Side-chain preferences at a nanobody interface with a DMP19 domain protein

The starting design was a nanobody (VHH) set against a largely helical surface of its target, a DNA mimic protein DMP19 C-terminal domain-containing protein from Bacteroidota.

Target sequence: MKRLDSARKSPSDVFRNEIIAETVVTHLMKTQETLTNEELIDYVYYDIAGKYLNEKINDWSQTKLWYNTVLELSEPVRYTYGIGVLNMQVMNGGFEQYYDNDYGIFAEETLNGLKKIGAELTFELLKSSVEIMKKHKEPKMDLFDFITESKYWENKEIEQVLDRVTEEYWNLEDKENLTELLGNYLRNCEIK

Starting design: QVQLVETGGGLVQPGGSLRLSCTASGFTIGDYWMNWVRQAPGKGLEWLSGILQRSDDTLYADSVKGRFTISRDNAKNTLYLQMNSLQPDDTAVYFCARVLQLGRDPVRIYWGQGTQVTVSS

This is the structural model for those sequences.
């Protein structure tokens, strides 16, 4: 079992330490063409992917439901979700956090997205993390089950690879701008 | 665009009642985990109550259980908080909040502007 109960926070914990920003009403009339890349990504991530997932999922602890529902997203939306969760998790707590919170179930689909947008440096880091997981996976266990059910964190070779790719990810800085690559990709897609 | 607009605040005497309303636009209120949260002067945020998406399941903080009732009217796209037996320490700005969840972590909270409730003789 993963770190127990990290996926379920009490209502009080959800709102603890939040700072209420000023209400912003300014973006109601923007079109897709006038959005910055960051705004376009946020729209697709929160208002398209987030809306769909919240409409379909009542219990996020049901990992297969979560996985299958993300696969129902259109390709541009699915890639935006996968790359978005990768970046948020790795920037906050590294690849260890990404896998500990089970976001690694989307790693292979996210590799497809990273390749599609031309994010070669990020692609290689995520690929390395997937390859070390596959190297230590039991032959009968698929990658999904290995990530969600095994004690992979007890494997020191996995730990060392995850630590290394995390440090490399944090040092990508301006070498590879995911926001620009993903935003430019989305701008050339038909987003419904 | 997601918008939440609270109304119904005001001045009330101790022991009195108020009903707050939160009208949503840009989304269907019944599809999201909706909450009431307050902030007393000089204090942090206090979560009060929530109603879960696509259900009648409600949650209450111990401090308001039995006195406050959360409800939703999907036809009006409006969230309510009925507040009874109000006391001076209920004085606060009351906020309506939509939680968007994109996985195991809460990822974004959308806030209204808040409505002031003052309980004073």
């Amino acid at each position: 079992m993963k770190r127990l109960d990290s996926a379920r926070k009490s209502p009080s914990d959800v709102f603890r330490n939040e700072i209420i920003a000023e209400t912003v009403v300014t973006h109601l009339m923007k079109t897709q063409e006038t959005l910055t890349n960051e705004e376009l990504i946020d729209y697709v991530y929160y208002d398209i992917a987030g809306k769909y997932l919240n409409e379909k999922i009542n219990d996020w602890s049901q990992t297969k439901l979560w996985y299958n529902t993300v696969l129902e997203l259109s390709e541009p939306v699915r890639y935006t979700y996968g790359i978005g969760v990768l970046n948020m998790q790795v920037m906050n707590g590294g690849f260890e956090q990404y896998y500990d919170n089970d976001y690694g179930i989307f790693a292979e689909e996210t590799l497809n997205g990273l390749k599609k947008i031309g994010a070669e440096l990020t692609f290689e880091l995520l690929k390395s993390s997937v390859e070390i997981m596959k190297k230590h996976k039991e032959p009968k266990m698929d990658l999904f089950d290995f990530i969600t059910e095994s004690k992979y964190w007890e494997n020191k070779e996995i730990e060392q690879v995850l630590d290394r790719v995390t440090e490399e990810y944090w040092n990508l800085e301006d070498k590879e701008n995911l926001t620009e690559l993903l935003g430019n990709y989305l701008r050339n897609c038909e987003i419904k | 665009q997601v918008q939440l607009v609270e109304t119904g605040g005001g001045l009330v005497q101790p022991g009195g009642s108020l009903r707050l309303s939160c009208t949503a636009s840009g989304f269907t209120i019944g599809d999201y985990w909706m909450n009431w949260v307050r902030q007393a002067p000089g204090k942090g945020l206090e979560w009060l109550s929530g109603i879960l998406q696509r259900s009648d399941d409600t949650l209450y903080a111990d401090s308001v259980k039995g006195r406050f009732t959360i409800s939703r009217d999907n036809a009006k796209n409006t969230l309510y908080l009925q507040m009874n037996s109000l006391q001076p320490d209920d004085t606060a700005v009351y906020f309506c909040a939509r939680v968007l969840q994109l996985g195991r972590d809460p990822v974004r909270i959308y806030w209204g502007q808040g409505t002031q409730v003052t309980v004073s003789s």

All structures were predicted and all outcomes came from comparing computed interfaces, with nothing measured. Numbering runs sequentially along each chain and follows no antibody scheme.

The binder covered two main patches. At one, its Asn35, Val37, Trp47, Ala97, Val99, Ile109 and Trp111 surrounded target Phe15, while its Trp33 lay against target Pro11 and Val14. At the other, the CDR3 loop placed Leu102 against target Tyr45, Tyr46, Gly50 and Tyr81. Further along that loop, Arg104 rested on target Trp66 and formed a salt bridge with target Asp102. Each design below was made from, and compared with, the best so far, called the template.

1. G103L, in CDR3, scored far below the template and was dropped. Binder Gly103 had only grazed target Trp60, Trp66, Tyr81 and Tyr103, and with leucine there the binder could not be placed reliably. A residue with little contact can still matter: glycine may have fitted a tight space among these rings, or allowed a backbone turn that other residues resist.

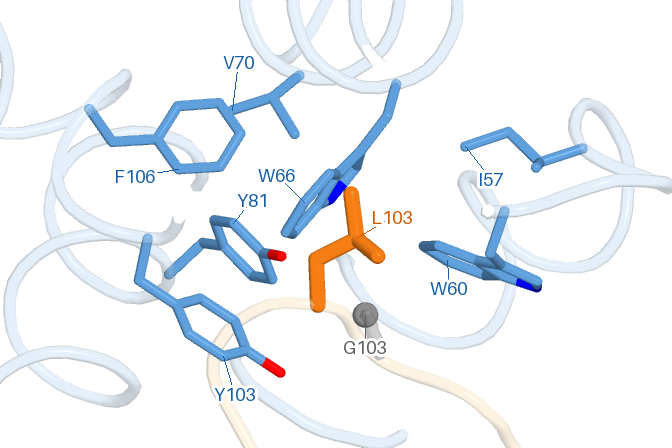
G103L laid onto the template's pose near target Trp60, Trp66, Tyr81 and Tyr103, with the old side chain gray, the new one orange and target residues blue. The close-ups each come from a single predicted structure, whose polar contacts are dashed; the discussion ignores those that don't recur across predictions.

2. G103F also scored far below the template. An aromatic ring might seem a natural partner for the aromatic target residues around binder Gly103, but no dependable pose emerged. As with leucine, the likely obstacle was bulk or lost backbone freedom, and glycine stayed.

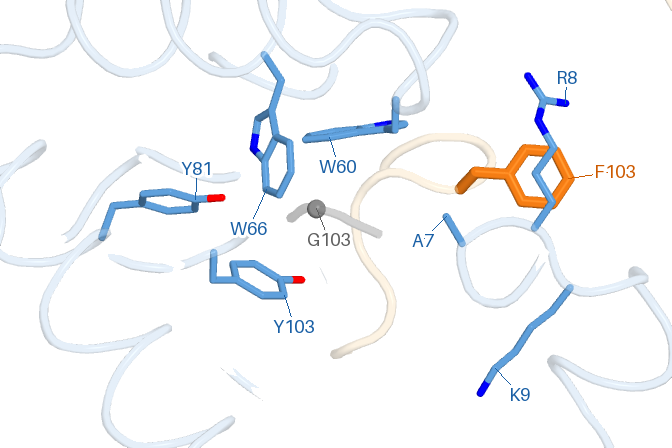
G103F laid onto the template's pose, with target Trp60, Trp66, Tyr81 and Tyr103.

3. With L102S, the design scored below the template and was set aside. Binder Leu102 had pressed against target Tyr45, Tyr46, Gly50 and Tyr81, with its backbone hydrogen-bonded to the last of these. The serine design's placement was uncertain, so its contacts could not be read. A small polar side chain probably left this greasy patch poorly covered.

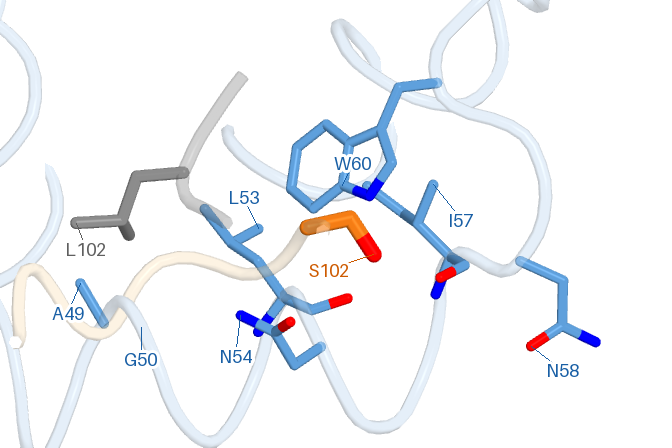
L102S laid onto the template's pose, with target Gly50, Leu53, Asn54 and Trp60.

4. P106L, V107Y and R108L together scored far above the template, and this design replaced it. Binder Pro106 had touched target Val14, whereas Leu106 reached target Val85, Met88 and Tyr103, a nonpolar group well suited to leucine. Binder position 107 moved from target Tyr46 to Val14. Binder Leu108 kept the arginine's contact with target Tyr46 but lost its salt bridge to target Asp42.

Elsewhere, hydrogen bonds formed from binder Gln101 to target Trp60 and from binder Asp105 to target Asn101 and Tyr103, while binder Gln1, Asp31 and Tyr32 lost contacts. The loop appeared to have settled into a better arrangement, though this comparison could not credit any single edit.

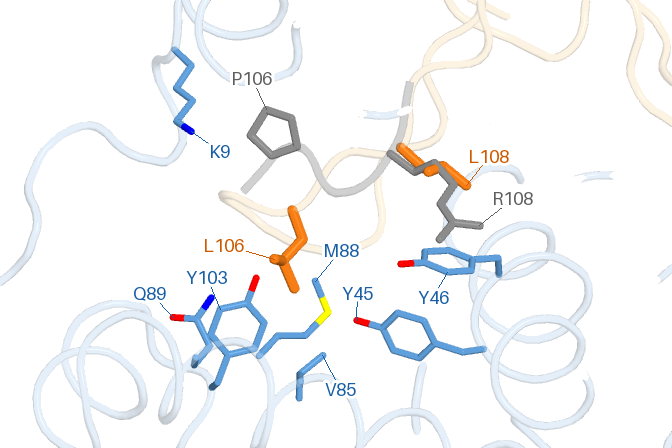
P106L and R108L, with target Tyr45, Tyr46, Val85, Met88 and Tyr103.

5. L102F scored above the template and was carried forward. Binder Phe102 kept the leucine's contacts with target Tyr45, Tyr46 and Gly50 and the backbone hydrogen bond to target Tyr81, and it also reached target Met88. The larger ring probably filled this hydrophobic site more completely, outweighing the contact lost between binder Leu100 and target Tyr46.

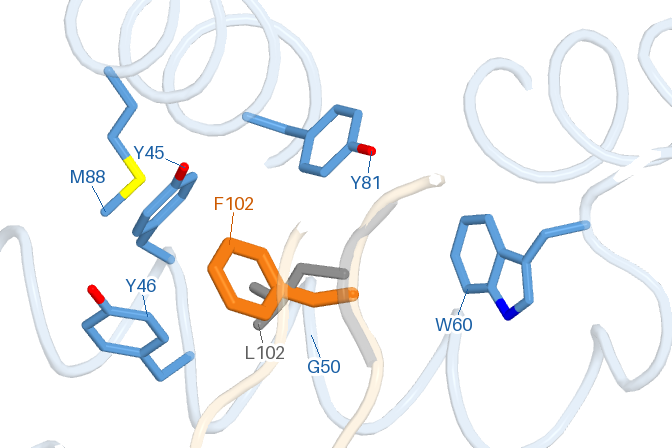
L102F among target Tyr45, Tyr46, Gly50, Tyr81 and Met88.

6. The design carrying R54H, A97G and Y110H scored far below the template and was discarded. Binder Arg54 had only brushed target Glu55, and histidine found no lasting partner. Binder Gly97 lost the alanine's contact with target Phe15, and His110 merely skimmed target Val24, where the tyrosine had rested. Binder Phe102 also lost target Met88. Thinner packing around target Phe15 may have contributed, but the three effects could not be separated.

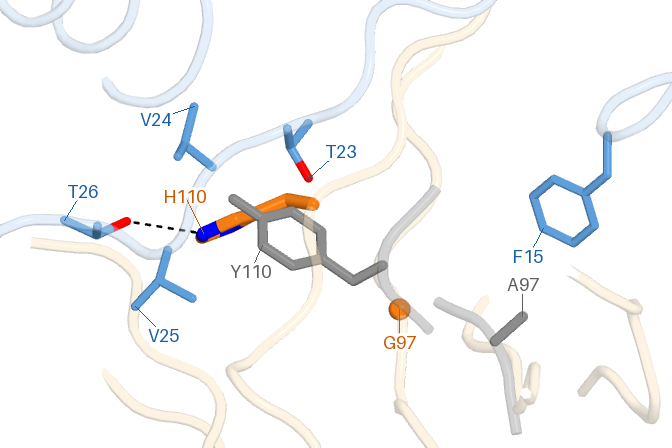
Y110H and A97G, with target Phe15, Val24 and Val25.

7. R104K, D105S and L106F scored far below the template, and none was kept. Binder Arg104 had paired with target Asp102 and hydrogen-bonded to target Thr63 and the Trp60 backbone. Binder Asp105 had bonded to target Gln89, Asn101 and Tyr103, and binder Leu106 had covered target Val85 and Met88. The edited design had no trustworthy pose. Lysine keeps arginine's charge without its flat array of hydrogen-bond donors, serine is shorter than aspartate, and phenylalanine is bulkier than leucine, so any of them could have upset the fit.

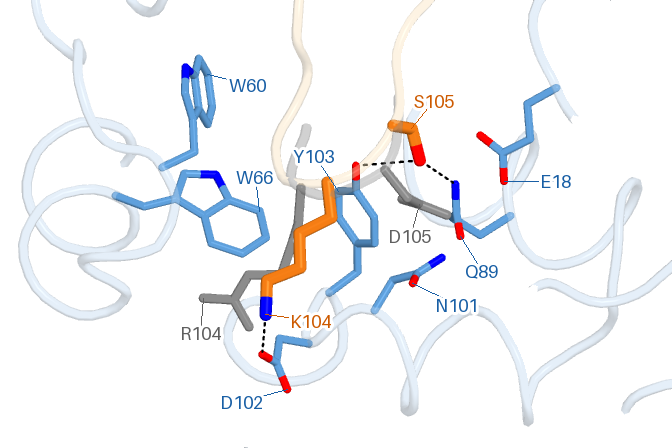
R104K and D105S, with target Trp60, Trp66, Gln89, Asn101, Asp102 and Tyr103.

8. Y107G scored below the template, so tyrosine remained. Binder Tyr107 had lain against target Val14, while glycine made only faint contact with target Ile19. New contacts elsewhere, including binder Leu59 with target Pro11, did not compensate. The tyrosine probably helped by covering target Val14, by steadying the loop, or both.

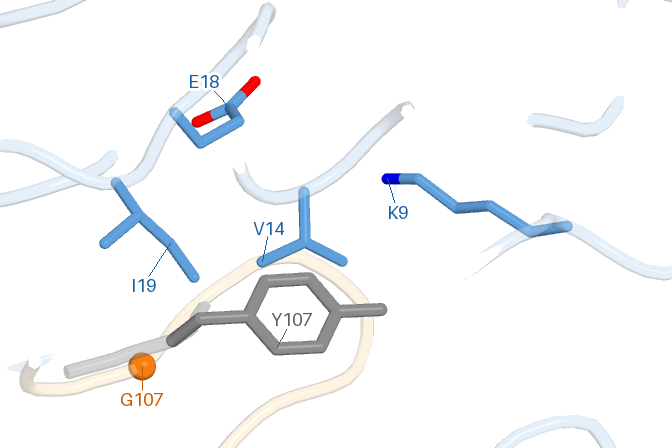
Y107G near target Val14, Glu18 and Ile19.

9. Combining Y32E, W33A and R104N gave a design that scored far below the template and was not kept. Binder Tyr32 had made little contact, but Trp33 had covered target Pro11, Val14 and Phe15, and binder Arg104 had held the salt bridge to target Asp102. No reliable placement was found after the edits. Shortening a large side chain at each patch plausibly weakened both, although each edit's share was unknown.

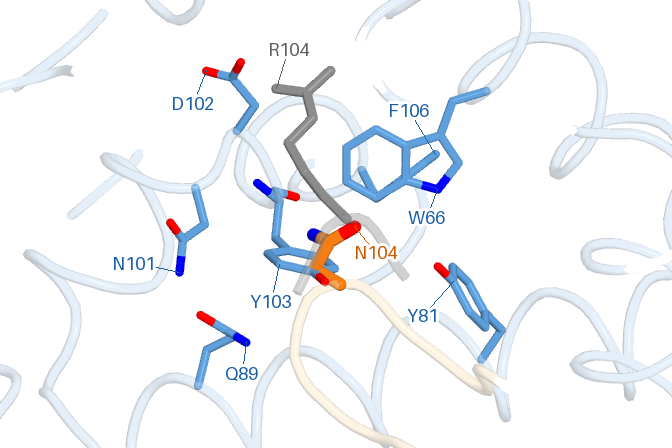
R104N laid onto the template's pose, with target Trp66, Asp102 and Tyr103.

10. G103L, L106P and L108F scored far below the template, which stayed in place. The edits replaced binder Gly103 beside target Trp60, binder Leu106 on target Val85, Met88 and Tyr103, and binder Leu108 on target Val24 and Tyr46. The resulting pose was too uncertain to interpret. G103L alone had been very costly in design 1 and might have sufficed here, so little could be inferred about its companions.

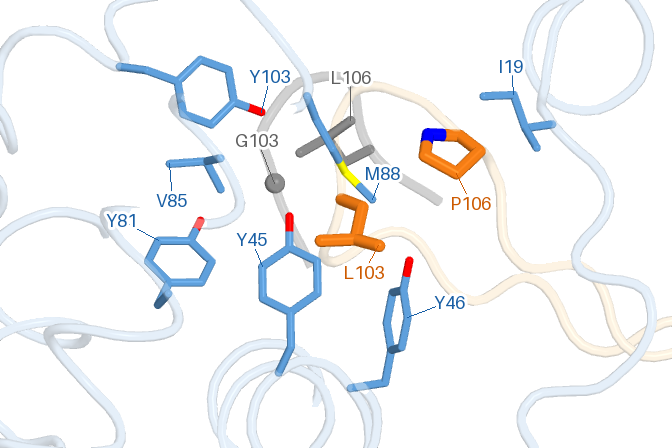
L106P and G103L laid onto the template's pose, with target Tyr81, Val85, Met88 and Tyr103.

11. With L100V, F102I and Y107N, the design scored far below the template and was dropped. Binder Val100 kept target Asn54 but lost Gly50, binder Ile102 fell short of target Met88, and binder Asn107 still touched target Val14. Binder Trp33 also left target Phe15, and binder Gln101 lost its hydrogen bond to target Trp60. All three side chains were smaller, which suggested that several modest losses of packing had added up.

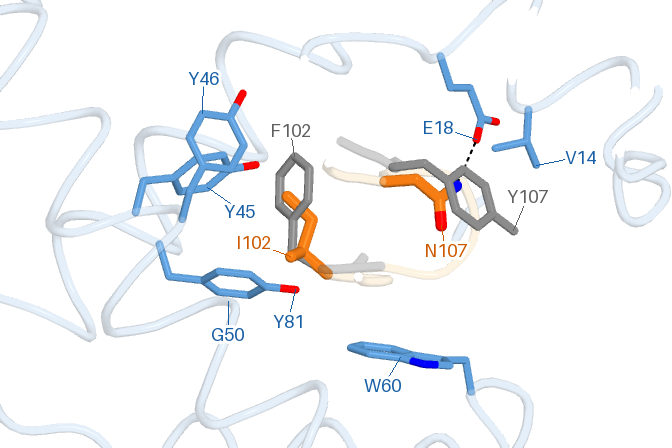
F102I and Y107N, with target Val14, Tyr45, Tyr46, Gly50 and Tyr81.

12. F102L, Y107V and L108Y scored below the template and were not carried forward. Binder Leu102 lacked the ring's contact with target Met88, binder Val107 scarcely reached target Val14, and binder Tyr108 kept target Tyr46 but lost Val24. The outcome agreed with the preference for phenylalanine over leucine in design 5, though the other edits may have contributed.

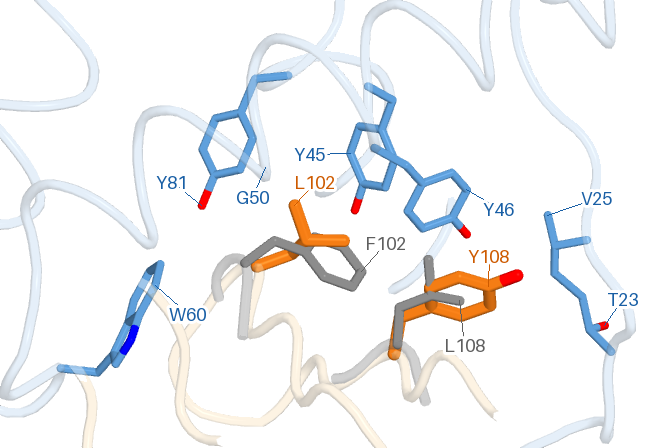
F102L and L108Y, with target Val25, Tyr45, Tyr46, Gly50 and Tyr81.

13. N35M, in CDR1, scored below the template, and asparagine was retained. Both side chains touched target Phe15, but with methionine present, binder Trp33, Ala97 and Val99 all lost contact with that ring. The longer side chain probably crowded the pocket, so its greater hydrophobicity brought no net benefit.

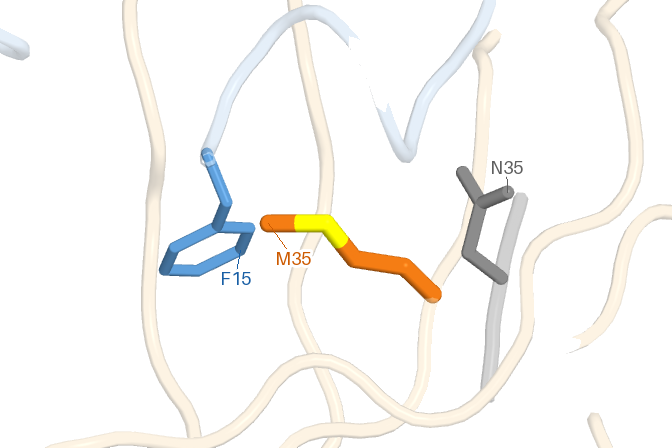
N35M beside target Phe15.

14. L108R scored above the template and became part of it, restoring the starting residue. Binder Leu108 had touched target Val24 and Tyr46. Arginine touched only the latter, and binder Leu100 regained contact with that same tyrosine. The original salt bridge to target Asp42 did not reappear, so the contacts did not clearly explain the gain. A positive charge may have suited this acidic stretch of the target. The result also suggested that design 4 had improved despite R108L.

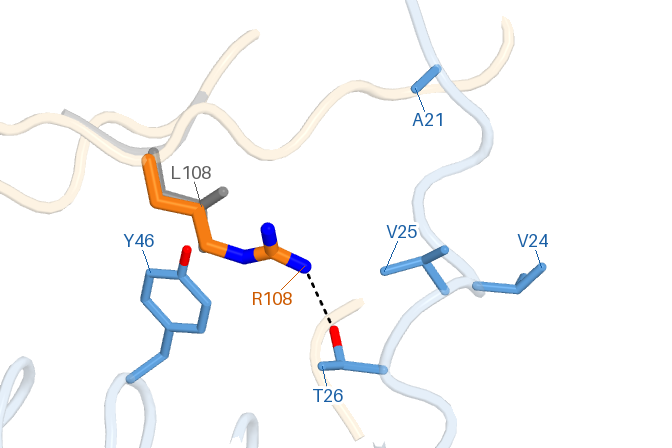
L108R near target Val24 and Tyr46.

15. L59Y, F102L and I109V together scored below the template, leaving it unchanged. Binder Leu59 had just reached target Pro11, whereas tyrosine lay against target Lys2 and Leu4. Binder Val109 kept the isoleucine's contacts with target Phe15 and Glu18, but binder Leu102 lost target Gly50 and Met88. Given design 5, the missing ring was a likely contributor, while the other two edits could not be judged separately.

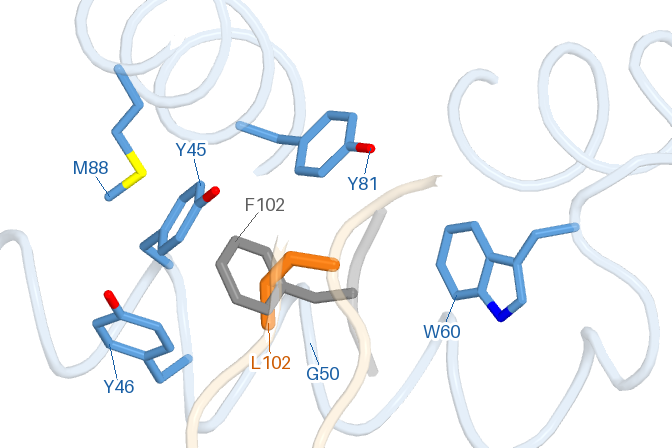
F102L among target Tyr45, Tyr46, Gly50, Tyr81 and Met88.

Design 14 was the best overall. It differed from the start by L102F, P106L and V107Y, scored far above it, and had a confidently predicted interface.

Final design: QVQLVETGGGLVQPGGSLRLSCTASGFTIGDYWMNWVRQAPGKGLEWLSGILQRSDDTLYADSVKGRFTISRDNAKNTLYLQMNSLQPDDTAVYFCARVLQFGRDLYRIYWGQGTQVTVSS

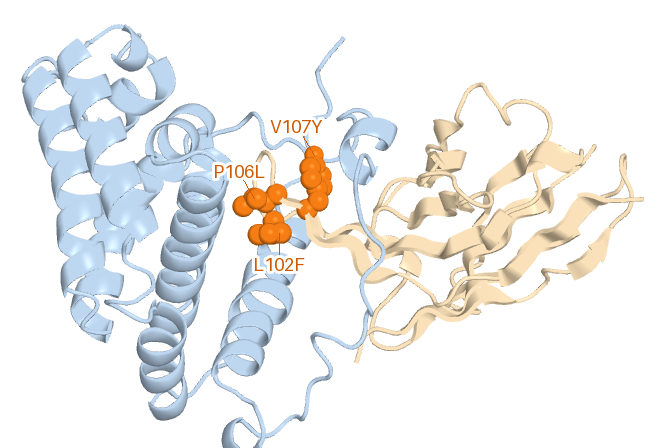
The whole final complex, with the target pale blue, the binder pale orange and the side chains changed by L102F, P106L and V107Y as orange spheres.

The predictions favored a binder whose CDR3 combined hydrophobic filling with a polar network. At binder position 102, phenylalanine spanning target Tyr45, Tyr46, Gly50 and Met88 ranked above leucine, and leucine above serine. Position 103 favored glycine over both bulky replacements, 107 favored tyrosine over glycine beside target Val14, and 108 favored arginine over leucine beside target Tyr46. The best designs also had binder Leu106 on target Val85 and Met88, binder Arg104 paired with target Asp102, and binder Asp105 hydrogen-bonded to target Gln89, Asn101 and Tyr103, although these three positions were only edited in combinations.

At the other patch, the predictions favored keeping the pocket around target Phe15, with compact binder residues at 35, 97 and 99 flanked by Trp33, Trp47 and Trp111. They argued against crowding that pocket, adding bulk at binder position 103, or shrinking the aromatic side chains at 102 and 107.